# Shaping a nanobody against a Streptomyces hotdog domain protein

Our target was the A-factor biosynthesis hotdog domain-containing protein from Streptomyces: MPTAWRQVADSRFQVDVRWPEEPRLFRPDDGLHSPLIIAETMRQSAILLTHTAFGVPLDHRFVLQDLRYTVGRDFLPVNGPTNDVAVEVACSAIRGGRRPTAMHCRVTLRRGTARAEGEGELGITSPAAYRRIRGERATAELPHQPRPVAPGTVRCATAEQVLLAPPAAENRWQLRVDPHHPDLTNDHFPGILLMEACRQAACAATASEAFHPLVFSVRFLRYAEFSTPCWVEARPQQGSSDVLVTCHQDGEPVFLAHMAMEEDPAGR

Our starting binder was this nanobody, numbered sequentially along its chain: DVQLVESGGGLVQPGGSLRLSCAASESIFSIRFMAWYRQGPGEQRELVAVITSGGFTDYADSVKGRFTISRDNAKNMVYLLMSNLRPEDTAVYYCNRAGRDPWGQGTQVTVSS

All structures and binding outcomes here were computer predictions, not measurements.

## Step 1. Positions 33 and 101

We began with binder Phe33 to Trp and Asp101 to Tyr. Phe33, in CDR1, rested on target Ser217, Val218, Arg219 and Leu256, while Asp101, in CDR3, grazed target Arg95. Carrying both, the binder was predicted to bind less well than the start, which remained the reference, our best design so far. No reliable pose emerged, so crowding by the larger ring was only a possibility.

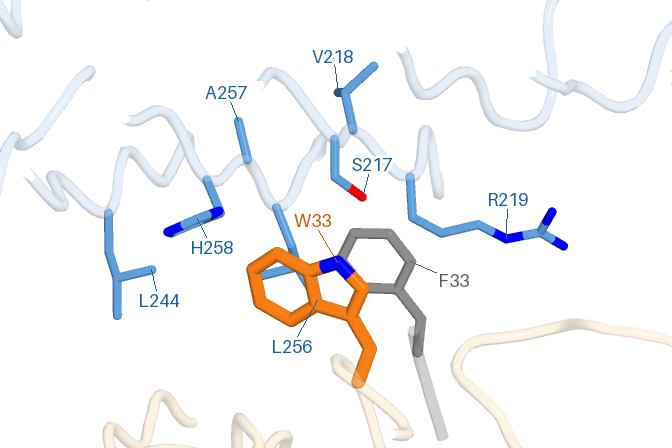
Phe33 to Trp beside target Ser217, Arg219 and Leu256, with the old side chain gray, the new one orange and target residues blue. Dashes in these pictures mark polar contacts in a single prediction; the discussion ignores those that don't recur across predictions.

## Step 2. Positions 33 and 50

Next came binder Phe33 to Tyr and, in CDR2, Val50 to Leu. Both old residues touched target Leu256. Modeling suggested that the binder lost affinity, and its placement was uncertain. Perhaps this hydrophobic patch had little room for extra bulk or a hydroxyl.

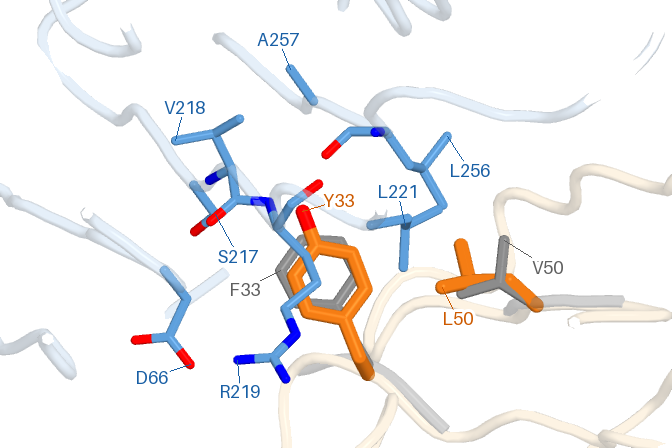
Phe33 to Tyr and Val50 to Leu, overlaid on the reference pose near target Arg219 and Leu256.

## Step 3. Positions 33 and 100

What about smaller side chains? Binder Phe33 to Val came with Arg100 to Val, replacing a CDR3 residue that formed salt bridges with target Asp66 and Glu121. With these introduced, predicted affinity fell. There was no dependable pose, but losing either the ring or the charge could have been costly.

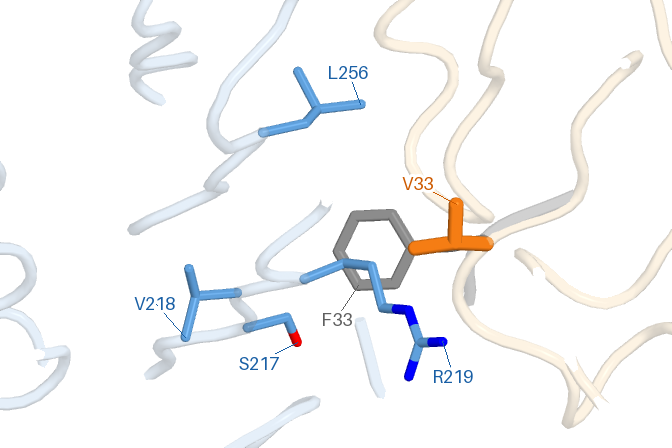
Phe33 to Val, overlaid on the reference pose near target Ser217, Val218, Arg219 and Leu256.

## Step 4. Positions 54 and 58

In the binder's CDR2 we had Gly54 to Ser and Asp58 to Arg. Gly54 brushed target Arg268, while Asp58 lay against target Thr246 and hydrogen-bonded to His248. All told, the variant was expected to bind more weakly. Its contacts were unresolved, though the charge reversal was a plausible cause.

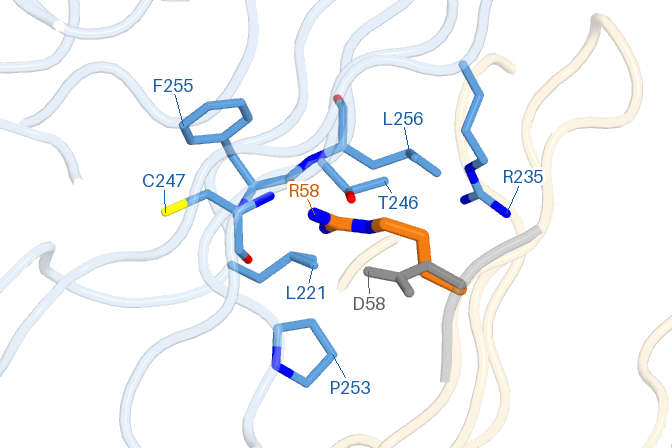
Asp58 to Arg, overlaid on the reference pose near target Arg235 and Thr246.

## Step 5. Positions 33 and 57

Binder Phe33 to Met was paired with Thr57 to Leu, where the backbone hydrogen-bonded to target Arg235. Carrying these, the binder was impaired in predicted binding and could not be placed reliably. Flexible methionine may have replaced the flat ring poorly, although no Phe33 substitution was tested alone.

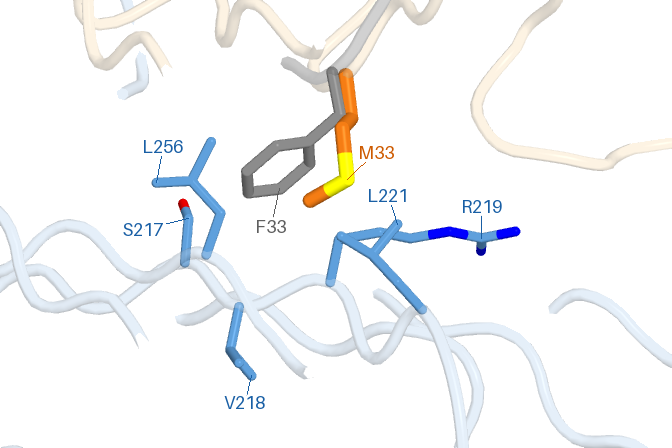
Phe33 to Met, overlaid on the reference pose near target Ser217, Arg219 and Leu256.

## Step 6. Positions 32 and 50

Then came binder Arg32 to Ile and Val50 to Thr. Arg32, in CDR1, formed a salt bridge with target Glu119 but pressed against the like-charged Arg68; Val50 touched target Leu256. Modeling suggested a loss of affinity, with no trustworthy pose. Removing the salt bridge, or putting a hydroxyl beside leucine, might have outweighed any relief from repulsion.

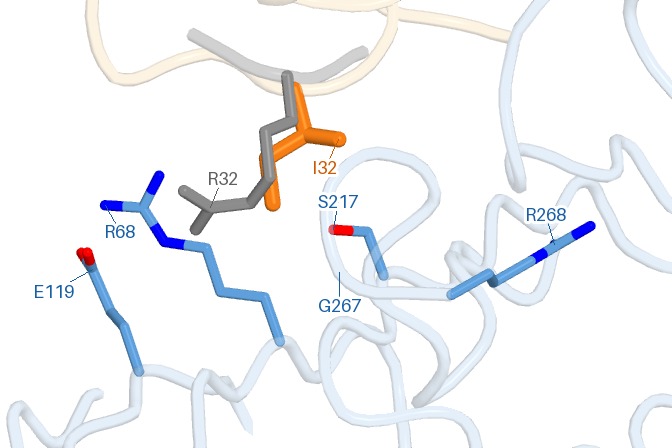
Arg32 to Ile beside target Arg68, Glu119 and Ser217.

## Step 7. Positions 56 and 98

This step combined binder Phe56 to Leu and Ala98 to Leu. Phe56, in CDR2, contacted target Gln237, Leu244 and His258. Ala98, in CDR3, touched target Arg219 and made a backbone hydrogen bond to it. With both introduced, predicted affinity rose sharply, and this became the reference.

Leu56 lay against target Gln237, Val243 and Leu244, while Leu98 kept alanine's contacts and also reached target Leu256. The pose shifted, moving binder Arg32 from target Arg68 and Glu119 to Ser217 and His258. A better hydrophobic fit seemed likely, though neither leucine could be credited alone.

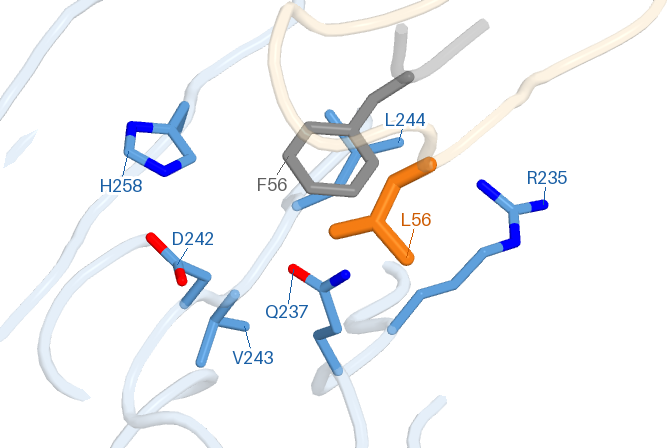
Phe56 to Leu beside target Gln237, Val243, Leu244 and His258.

## Step 8. Positions 30 and 32

Back in the binder's CDR1, we had Ser30 to Arg and Arg32 to Asp. Ser30 skimmed target Arg268, and Arg32 now touched target Ser217 and hydrogen-bonded to His258. All told, predicted binding was about the same, and the reference stayed. Arg30 only grazed target Arg68 and Asp264, while Asp32 hydrogen-bonded to target Ser217, perhaps trading one bond for another.

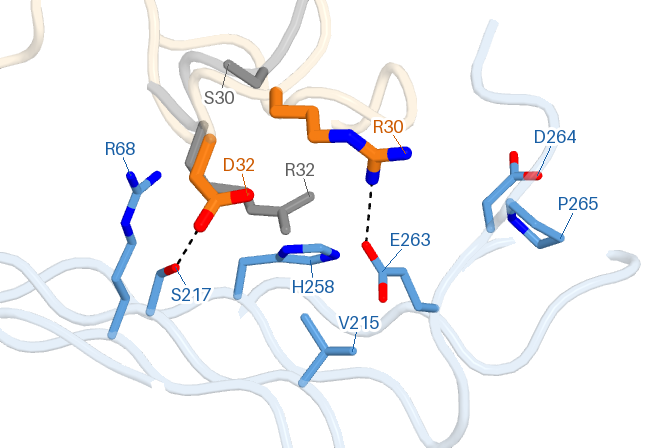
Ser30 to Arg and Arg32 to Asp beside target Arg68, Ser217 and His258.

## Step 9. Positions 58 and 97

Binder Asp58 to Ser came with Arg97 to Leu. Asp58 now formed a salt bridge with target Arg235 and touched Thr246; Arg97, in CDR3, had no lasting target contact. Carrying these, the binder was predicted to be severely impaired, and no reliable pose emerged. As in step 4, losing the acid may have mattered, but Arg97 could also have supported its own loop.

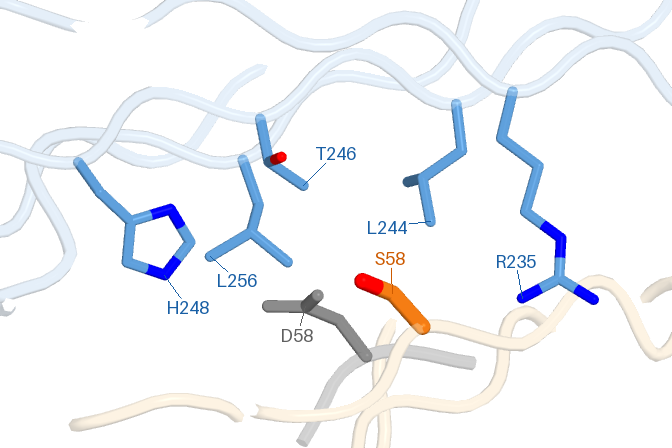
Asp58 to Ser beside target Arg235 and Thr246.

## Step 10. Positions 29 and 98

Next were binder Phe29 to Ser and Leu98 to Val. Phe29, in CDR1, brushed the target's C-terminal tail, and Leu98 rested on target Arg219 and Leu256. Modeling suggested that the binder lost affinity. Ser29 made no persistent contact, while Val98 kept leucine's partners, so the contacts did not clearly explain the loss.

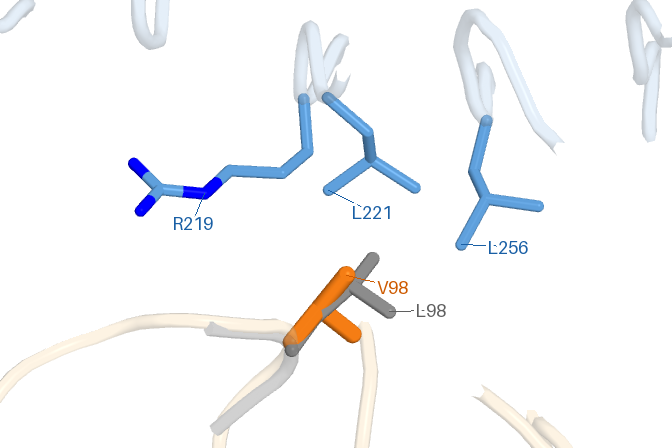
Leu98 to Val beside target Arg219, Leu221 and Leu256.

## Step 11. Positions 29 and 54

Binder Phe29 to Glu was joined by Gly54 to Leu, where the backbone now hydrogen-bonded to target Gln237. With these introduced, predicted affinity fell steeply. Glu29 found no stable partner, and Leu54 touched target His258 without glycine's hydrogen bond. Binder Arg32 and Asp58 also lost packing, suggesting a wider disturbance.

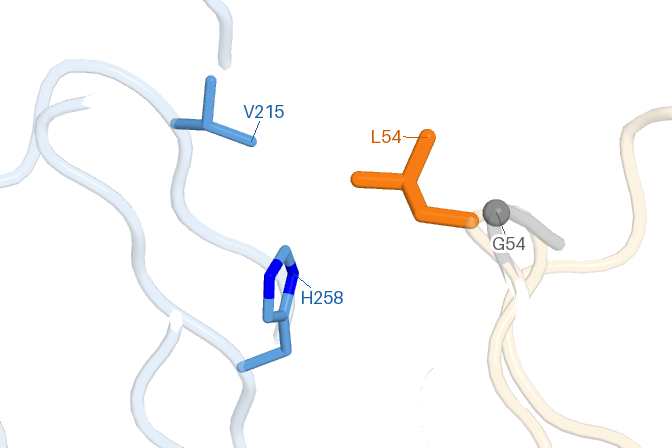
Gly54 to Leu near target Val215 and His258, with the old binder overlaid on the new pose.

## Step 12. Positions 53 and 54

Here the binder's CDR2 took Ser53 to Asp and Gly54 to Arg. Ser53 had no regular partner, while Gly54 had that bond to target Gln237. All told, the variant was predicted to bind more strongly, and it became the reference.

Asp53 only grazed target His258. Arg54 formed a salt bridge with target Asp242, lay against His258 and Asp264, and hydrogen-bonded to the Glu262 backbone. A long cation plausibly suited these acidic loops, although Asp53 may have contributed. Meanwhile, binder Ser30 gained a backbone hydrogen bond to target Arg68, and binder Arg32 left target His258 and approached Arg68 again.

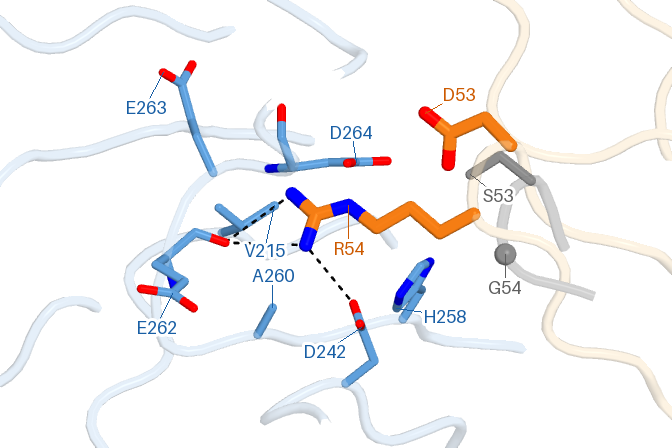
Ser53 to Asp and Gly54 to Arg beside target Asp242, His258, Glu262 and Asp264.

## Step 13. Positions 30 and 98

Now consider binder Ser30 to Pro and Leu98 to Asp. Ser30 bonded to target Arg68, and Leu98 nestled against target Arg219, Leu221 and Leu256. Carrying these, the binder was greatly impaired in predicted binding. Pro30 lost its contact, and Asp98 gained a salt bridge with target Arg219 but lost the backbone bond and both leucine contacts. The new charge pair apparently could not cover those losses.

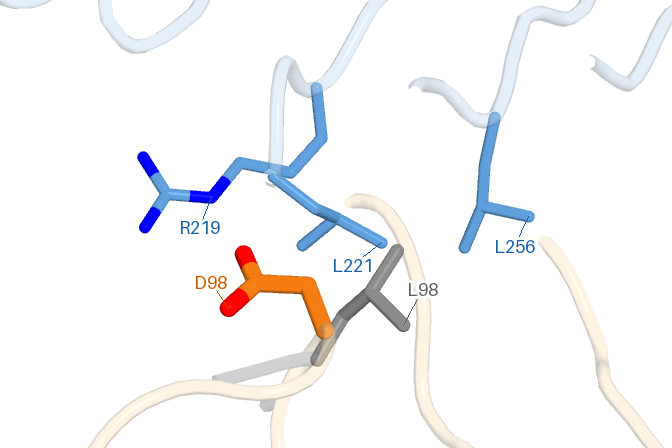
Leu98 to Asp beside target Arg219, Leu221 and Leu256.

## Step 14. Positions 30 and 54

Binder Ser30 to Tyr and Arg54 to Phe replaced the residues engaging target Arg68 and the acidic loops, respectively. Modeling suggested a large loss of affinity. The pose was uncertain, but phenylalanine's inability to form arginine's salt bridge offered one explanation.

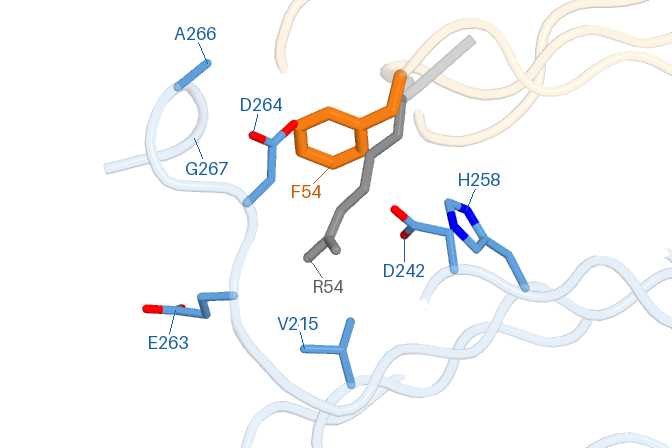
Arg54 to Phe, overlaid on the reference pose near target Asp242, His258 and Asp264.

## Step 15. Positions 32 and 54

Then we had binder Arg32 to Asp and Arg54 to Lys. Arg32 touched target Arg68 and Ser217, while Arg54 paired with target Asp242. With these introduced, computed affinity dropped sharply. Asp32 had no stable contact, and Lys54 kept only target His258. Positive charge alone seemed insufficient at 54, perhaps because lysine lacks arginine's reach and branched hydrogen-bonding head.

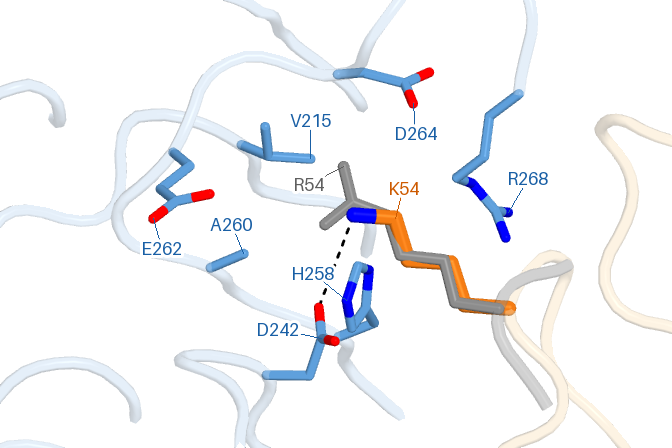
Arg54 to Lys beside target Asp242, His258 and Glu262.

## Step 16. Positions 30 and 100

Binder Ser30 to Gln came with Arg100 to Trp. Ser30 bonded to target Arg68; Arg100 bridged to target Asp66 and Glu121 but sat against the positive Arg219. All told, predicted binding hardly differed, and the reference stayed. Gln30 lost the bond, while Trp100 lay against arginine's former neighbors. Packing and reduced repulsion may have offset the lost polar interactions.

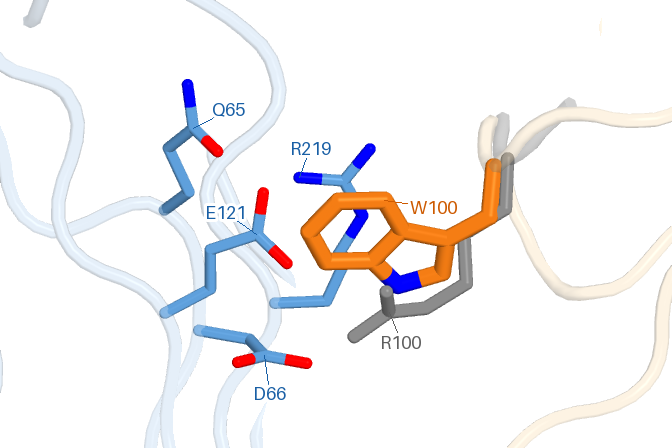
Arg100 to Trp beside target Asp66, Glu121 and Arg219.

## Step 17. Positions 32 and 101

Binder Arg32 to Asp returned, now with Asp101 to Glu. Arg32 still touched target Arg68 and Ser217, and Asp101 had no consistent partner. Carrying these, the binder improved in predicted binding and became the reference.

Asp32 formed a salt bridge with target Arg68 and hydrogen-bonded to Ser217, while Glu101 stayed unengaged. Turning repulsion into attraction probably helped, though it was not tested alone. That bridge was absent in steps 8 and 15, so it may have depended on the pose adopted with binder Arg54.

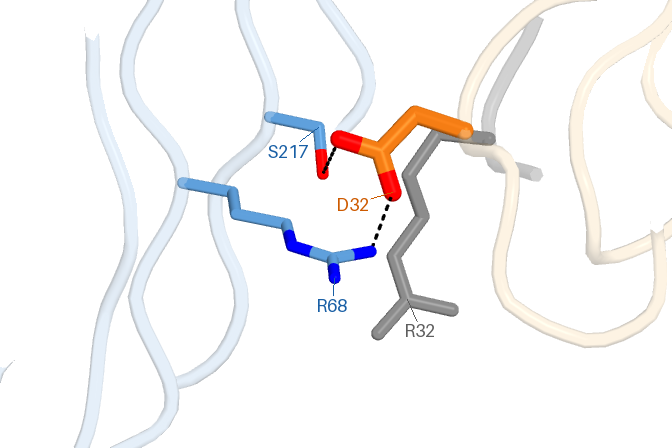
Arg32 to Asp beside target Arg68 and Ser217.

## What this target wanted

The best design came from step 17 and was predicted to bind far better than the start. It carried Arg32 to Asp, Ser53 to Asp, Gly54 to Arg, Phe56 to Leu, Ala98 to Leu and Asp101 to Glu.

Here was its sequence: DVQLVESGGGLVQPGGSLRLSCAASESIFSIDFMAWYRQGPGEQRELVAVITDRGLTDYADSVKGRFTISRDNAKNMVYLLMSNLRPEDTAVYYCNRLGREPWGQGTQVTVSS

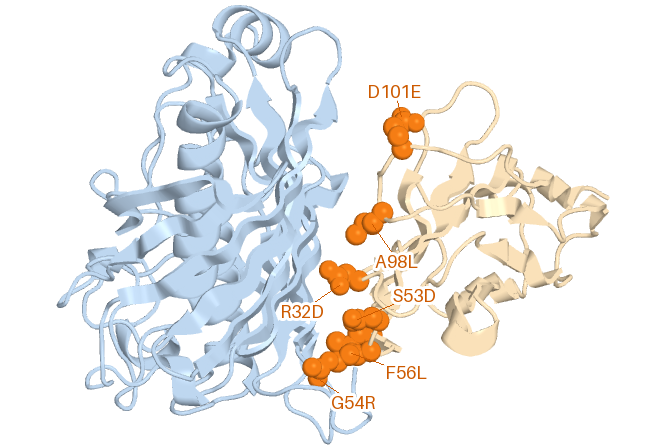
The final complex, with the target pale blue, the binder pale orange and the changed side chains as orange spheres.

So what should we take away, remembering that substitutions always came in pairs? The predictions favored a hydrophobic center, with binder Phe33, Val50 and Leu98 around target Leu256, and binder Leu56 against target Val243 and Leu244. Around it, they favored matched charges: binder Asp32 with target Arg68, binder Arg54 with target Asp242, and binder Asp58 with target Arg235. Binder positions 30 and 100 seemed more tolerant.

The predictions disfavored variants that replaced binder Phe33, Val50 or Asp58, shortened or charged Leu98, or put another residue, even lysine, in place of Arg54.